The binder covers a largely helical surface of the target, the putative TP53RK-binding protein-like isoform X1 from Decapoda. This surface mixes nonpolar and charged side chains, and it also takes in a stretch near the N-terminus and the C-terminal tail. All structures and binding effects described here come from computation rather than measurement.

Target sequence: MSVTVTLEDEAQTKCHVLLYEIENAAEVRQLIMKGQVEASLIKPEMIVDSFQVIVAANKAVRCLALKKMTTRSVFAEIIYNLSPTRTITESLKNFGLGDDDKHILAVVLDDGSGEKLKQLHGQVKGKEIPVAELSSLTNKSKVTETYKVTPSELTVSSLVDAVVSRMACKEFLLL

Starting minibinder, 64 residues: MLEELYEEFKEILKKKNIDVEFNEEVLDFFANVAFIFKLRGGLSKREILEKAADLFVDFYYKKK

Modelled complex:
């Protein structure tokens, strides 16, 4: 079961979050590098909850509408917004799909027609699995280290809340 | 309406004596945080504004 949320842009963009098991990550990465994938393809190990990528997507469509994106595409912008750093290359490396990954968390921006979902399904040779299974794929230690979440913070807030707060405050943090 | 909420957010920060320039970065912060709390659900407009202000104050002082 995928997750769908309407974003807060003028176009009322539909944000679809999907999870896949795959065997062809290297092939999919080649399509990304050729600019042929109209989706953000993300390492599930770095994502605690679909909420995390929905926040990144909402920020990206706002930046697109205001012509203030840091990256060249909204899909790279989503990945950049996930990252606690201000380095595009590092953000894509740490959060974007790698050649050896066995799972993809996909973020698709759609006008409500469903055409972008159909296109993605044709490009990803794998099995769609419930987004709820993300919790078994998340590498909480790596997420905690990457976002520099402290143990004391986790006594009073959830990991996803700590991560999302850092994403919202990226311009104010030096990580 | 984001613009109306943002003006109320600024007033809350002023009452807290936060000396910050209300530039585009602060607007982007508020827009993202307001979206976060709206998506969570179960919060009134006032609750969203107060939580956004509390979060802003926390990160504002961490930057120092």
């Amino acid at each position: 079961m995928s997750v769908t949320v309407t974003l807060e842009d003028e176009a009322q963009t539909k944000c679809h979050v999907l999870l896949y098991e795959i065997e062809n990550a290297a092939e999919v990465r080649q399509l990304i590098m050729k600019g042929q994938v109209e989706a953000s393809l993300i390492k599930p190990e770095m994502i605690v909850d679909s909420f995390q990528v929905i926040v990144a997507a909402n920020k990206a469509v706002r930046c697109l509408a205001l012509k203030k994106m840091t990256t060249r595409s909204v899909f790279a912008e989503i990945i950049y917004n996930l990252s606690p750093t201000r380095t595009i290359t590092e953000s894509l490396k740490n959060f974007g799909l790698g050649d050896d990954d066995k799972h993809i968390l996909a973020v698709v921006l759609d006008d409500g027609s469903g055409e972008k979902l159909k296109q993605l399904h044709g490009q990803v040779k794998g099995k769609e699995i419930p987004v709820a299974e993300l919790s078994s794929l998340t590498n909480k230690s790596k997420v905690t280290e990457t976002y520099k979440v402290t143990p004391s913070e986790l006594t009073v807030s959830s990991l996803v809340d700590a991560v999302v707060s850092r994403m919202a405050c990226k311009e104010f943090l030096l990580l | 309406m984001l613009e109306e909420l943002y003006e109320e957010f600024k007033e809350i920060l002023k009452k807290k004596n936060i000396d910050v320039e209300f530039n585009e970065e602060v607007l982007d912060f508020f827009a993202n945080v307001a979206f976060i709390f709206k998506l969570r659900g179960g919060l009134s407009k006032r609750e969203i504004l107060e939580k956004a202000a509390d979060l802003f104050v926390d990160f504002y002082y961490k930057k120092k």

Each mutant is made from the running best, initially the starting design, and compared with it.

## Mutant 1: L39Q

L39Q places an amide in binder helix 2. The starting design cannot be placed reliably on the target, so the leucine's contacts are unknown. Relative to that design, L39Q makes the predicted interaction much stronger, and it is carried forward. Q39 rests against target F51. Glutamine may suit a partly exposed site, covering the ring while its tip stays hydrated.

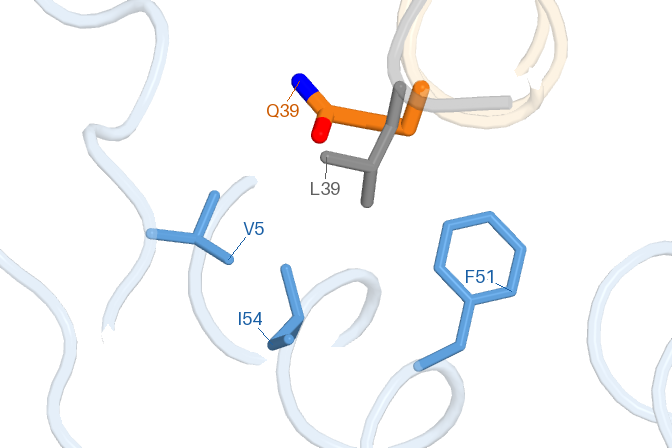
L39Q, with the old side chain in gray, the new one in orange, and target V5, F51 and I54 in blue. Dashes in these pictures mark polar contacts in a single prediction; the description keeps to bonds found in a majority of the models.

## Mutant 2: A31N

A31N enlarges a helix 2 alanine that lies against target R62. The modelled effect is probably a large loss in affinity, and A31 stays. N31 still touches R62, but binder D28 loses its salt bridge to target K68 and sits near the like-charged target E171. The larger side chain may push the helix out of position.

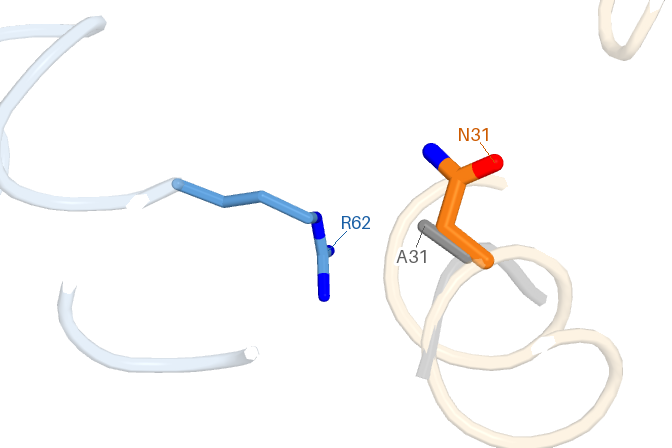
A31N beside target R62.

## Mutant 3: R40F

R40F replaces a helix 2 arginine that contacts target F51 and forms a salt bridge with target D161. The computation gives much weaker binding, and the mutation is dropped. The binder no longer has a dependable placement. Phenylalanine could in principle pack with F51, but it offers D161 no polar partner, which is a likely cause.

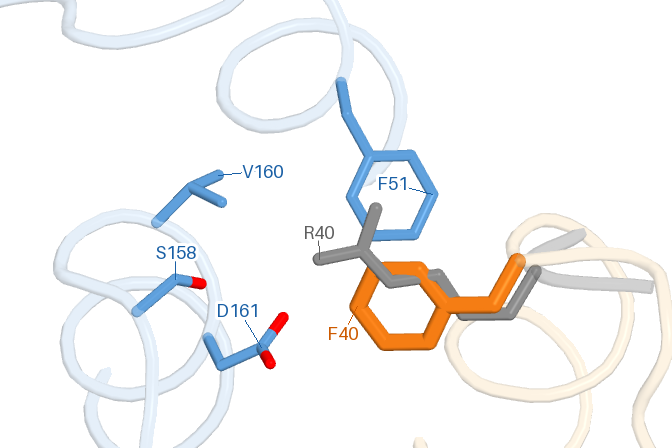
R40F with target F51, S158, V160 and D161.

## Mutant 4: R40H

R40H exchanges the same arginine, the partner of target F51 and D161, for histidine. Relative to the running best, it makes the predicted interaction weaker, so R40 remains. H40 hydrogen-bonds to D161 but gives up the salt bridge and the F51 contact. The order of arginine, histidine and phenylalanine suggests that a polar link to D161 helps and that a long, charged one helps most.

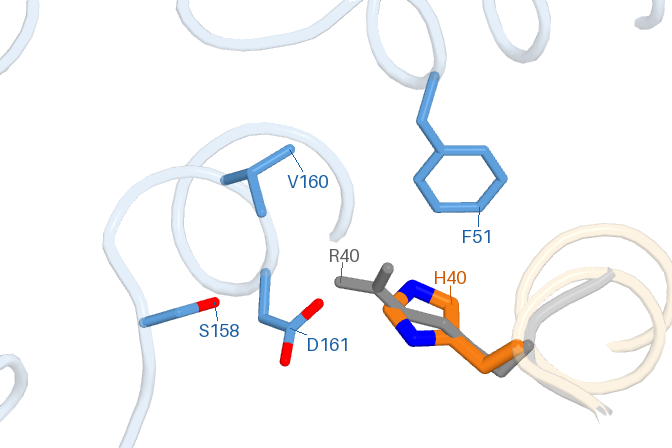
R40H with target F51, S158, V160 and D161.

## Mutant 5: D28E and K38Y

D28E and K38Y both alter helix 2, where D28 forms salt bridges with target R62 and K68, and K38 pairs with target E8. The predicted result is probably a large loss in affinity, and neither mutation is kept. No reliable binding arrangement emerges. Tyrosine removes the charge facing E8, and glutamate may reach too far for the basic patch, but their effects cannot be separated.

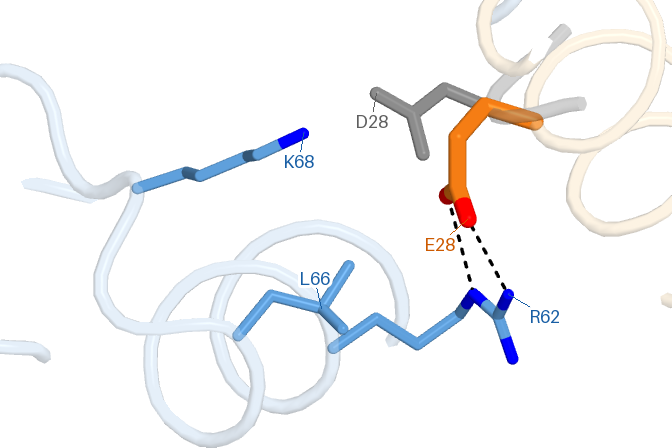
D28E with target R62, L66 and K68.

## Mutant 6: L27V

L27V shortens a helix 2 residue that only grazes target R62. Computed binding is essentially unaltered, and L27 stays. V27 is just as marginal to the interface, which may explain the tolerance. A new contact between binder E25 and target F172 brings no evident benefit.

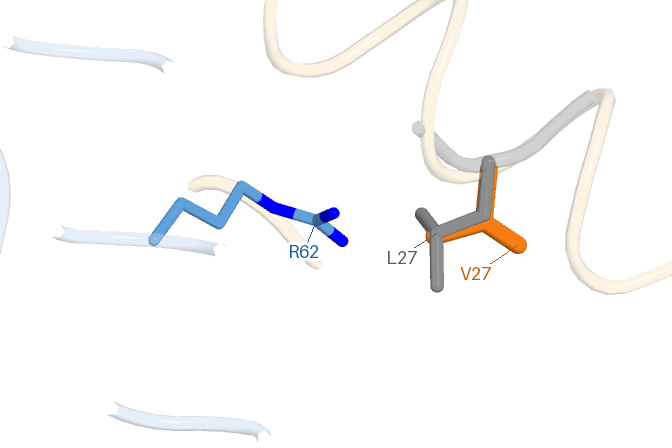
L27V near target R62.

## Mutant 7: N32T

N32T changes a helix 2 asparagine that sits against target K59 and A168. Relative to the running best, it makes the modelled interaction stronger, and it is carried forward. T32 keeps only the A168 contact, and binder D28 loses its salt bridge to target K68. These contacts do not explain the gain, although threonine's methyl group may suit the nonpolar A168.

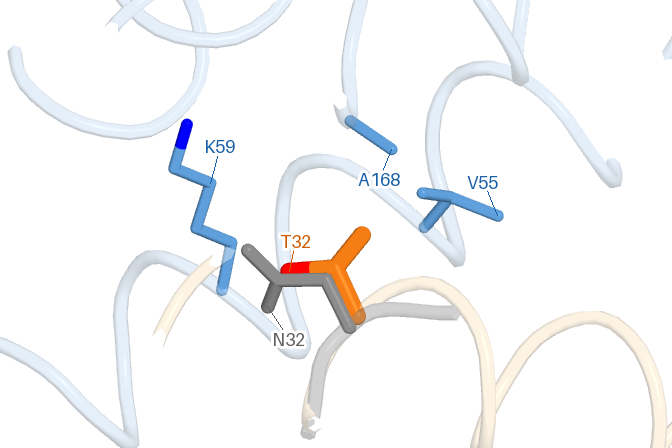
N32T with target V55, K59 and A168.

## Mutant 8: D28W

D28W puts a large aromatic ring in place of the helix 2 aspartate, now paired with target R62. A large loss in affinity is the expected result, and D28 is retained. W28 spreads across target R62, C63, L66 and K68 but cannot form a salt bridge. Broader contact apparently does not replace a compact negative charge at this basic patch.

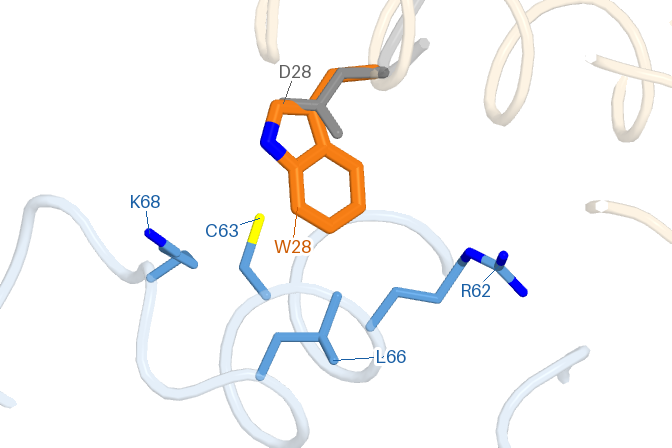
D28W with target R62, C63, L66 and K68.

## Mutant 9: F29M

F29M replaces a helix 2 ring that contacts target A168 and C169. The computation gives tighter binding, and this mutant becomes the running best. M29 touches target C169 and F172. Binder D28 regains its salt bridge to target K68, while binder V26 and F56 lose contact with F172. Flexible methionine may fit the start of the target's tail better than a rigid ring does.

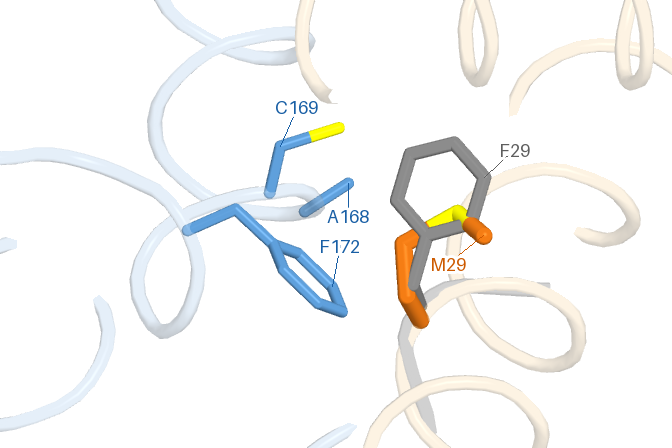
F29M with target A168, C169 and F172.

## Mutant 10: E25D and D58K

E25D shortens a helix 2 acid lying near the like-charged target E171, and D58K reverses the charge of a helix 3 residue with no persistent target contact. Relative to the running best, the pair makes the predicted interaction stronger, and both are carried forward.

D25 remains near the charge of E171 but now nestles against target E171 and F172, and binder V26 recovers its F172 contact. Binder K58 forms a salt bridge with target E153, though it also approaches the positive target R166. The salt bridge, the added packing or both could account for the gain.

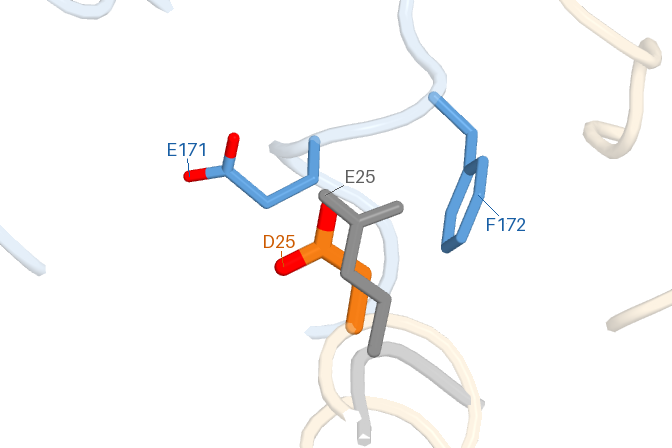
E25D with target E171 and F172.

## Mutant 11: K38R

K38R swaps one base for another at the helix 2 position paired with target E8. There is probably no real difference in predicted affinity, and K38 stays. R38 preserves the salt bridge and adds packing against E8, which suggests that either positive side chain serves here.

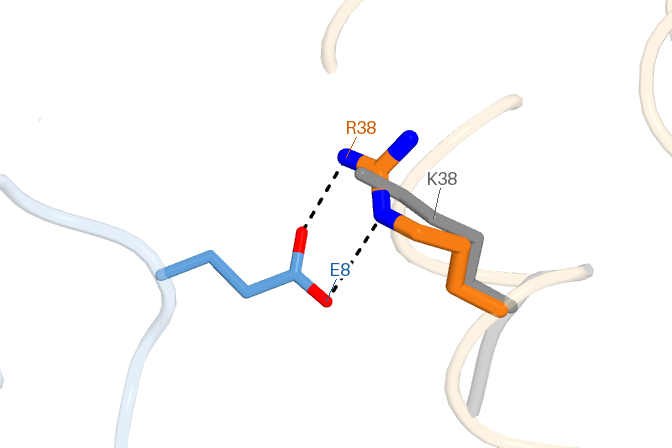
K38R beside target E8.

## Mutant 12: V57I

V57I slightly enlarges a helix 3 residue that has no lasting contact with the target. Computed binding is about the same, and V57 is retained. I57 also fails to engage the target, the likely reason that the change matters so little.

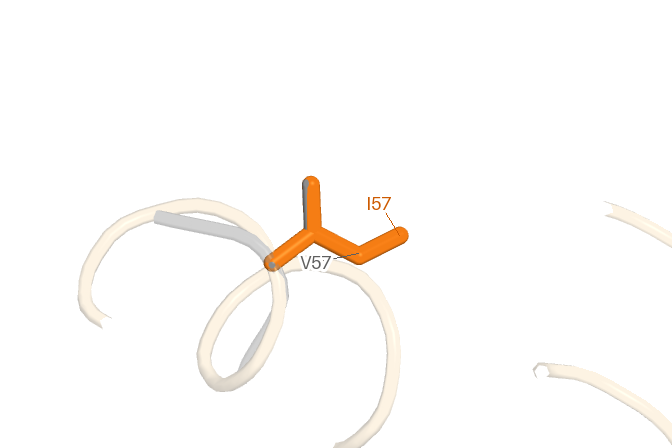
V57I, with no target residue near enough to be drawn.

## Mutant 13: F35N

F35N removes a helix 2 ring that lies against target E8, I54, V55 and N58. Relative to the running best, it makes the modelled interaction weaker, and F35 stays. N35 still touches E8 and N58 and hydrogen-bonds to the latter, while binder Q39 gains a hydrogen bond to E8. These polar links apparently do not repay the lost nonpolar contact with I54 and V55.

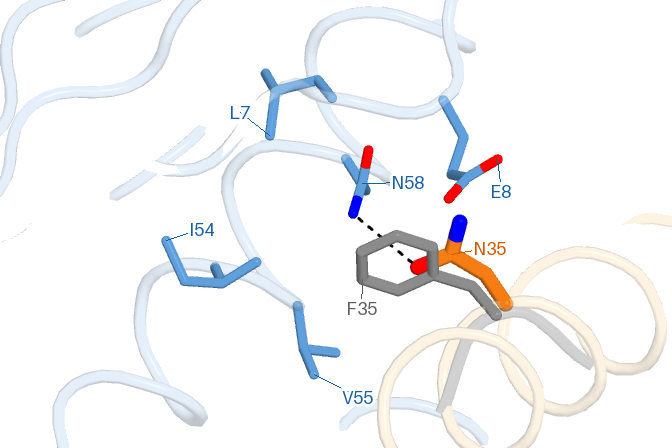
F35N with target L7, E8, I54, V55 and N58.

## Mutant 14: L55F

L55F enlarges a helix 3 leucine seated on target S165 and C169. The modelled effect is probably a loss in affinity, and the mutation is dropped. Binder F55 keeps the same partners, but binder K58 loses its salt bridge to target E153, and binder D25 draws away from target E171. The ring may be too bulky, shifting the binder enough to disturb contacts elsewhere.

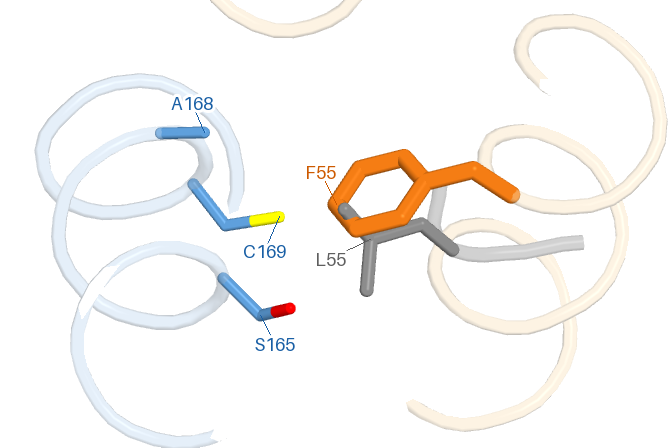
Binder L55F with target S165, A168 and C169.

## Mutant 15: K38R and K63N

K38R again changes the partner of target E8, this time alongside K63N, at a binder loop position with no stable target contact. The computation gives essentially unaltered binding, and neither is kept. R38 lies against E8 and maintains the salt bridge, and N63 reaches target L174. That contact joins the ends of the chains and may be too mobile to contribute much.

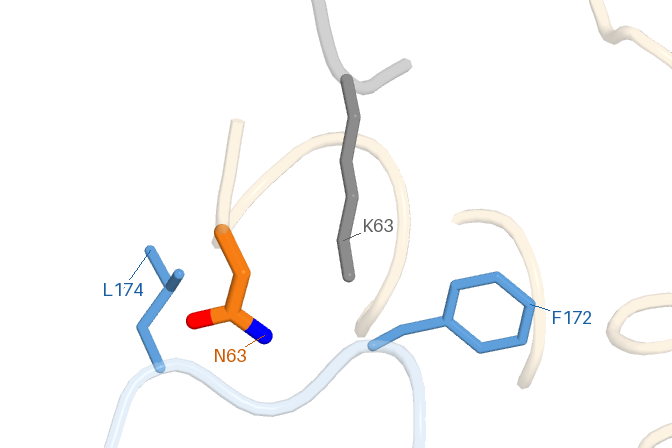
K63N with target F172 and L174, the old binder superimposed on the new pose.

## Mutant 16: D54T

D54T removes a negative charge from a helix 3 position that makes no consistent contact with the target. No real difference in affinity is expected, and D54 stays. T54 likewise finds no target partner, so the charge here probably matters little.

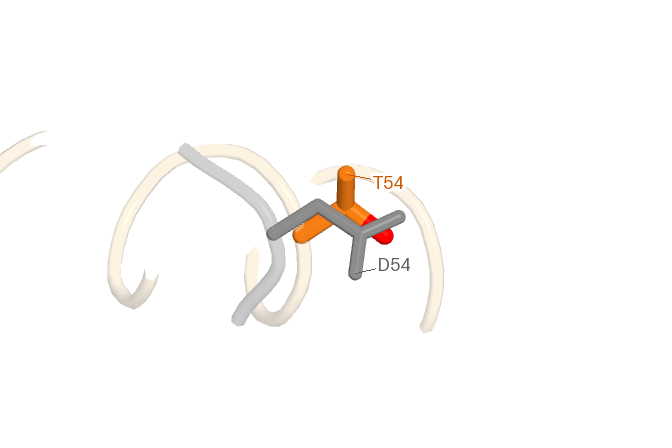
Binder D54T, with no target residue near enough to be drawn.

## The best design

Mutant 10 is the best design overall, carrying E25D, F29M, N32T, L39Q and D58K. It is predicted to bind far better than the starting design, through a confidently modelled interface formed by helices 2 and 3 and the loop that follows.

Final sequence: MLEELYEEFKEILKKKNIDVEFNEDVLDMFATVAFIFKQRGGLSKREILEKAADLFVKFYYKKK

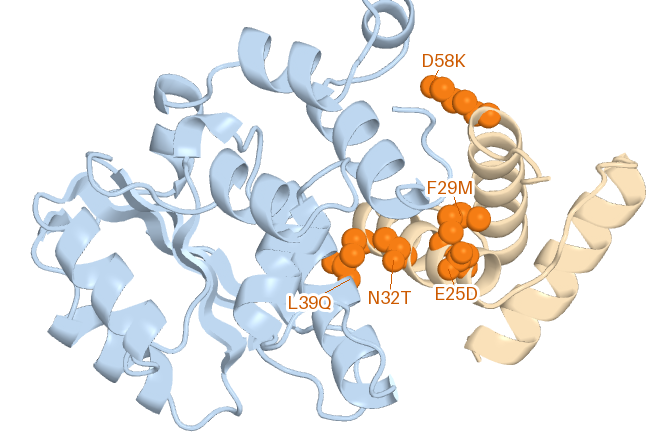
The final complex, with the target in pale blue, the binder in pale orange, and side chains that differ from the start as orange spheres.

## What the target wants from a binder

The predictions favor close nonpolar packing bordered by complementary charges. On binder helix 2, they favor a large hydrophobic side chain at 35 over target I54 and V55, and a small one at 31 against target R62. Glutamine is preferred to leucine at 39 beside target F51, threonine to asparagine at 32 on target A168, and methionine to phenylalanine at 29 by target C169 and F172. On helix 3, leucine at 55 suits target S165 and C169. Binder I36, F59, Y60 and Y61 add further packing, although no mutant tests them.

Among the charges, the predictions favor aspartate at binder position 28 for target R62 and K68, arginine at 40 for target D161, and lysine or arginine at 38 for target E8. Aspartate at 25 and lysine at 58, which reach target F172 and E153 respectively, are supported only as a pair.

The changes tried at peripheral binder positions 27, 54, 57 and 63 make little predicted difference. The predictions argue against adding bulk at 31 or 55, trading the ring at 35 for a small polar group, and replacing the charges at 28 or 40 with aromatic side chains, even when the replacement touches more of the target.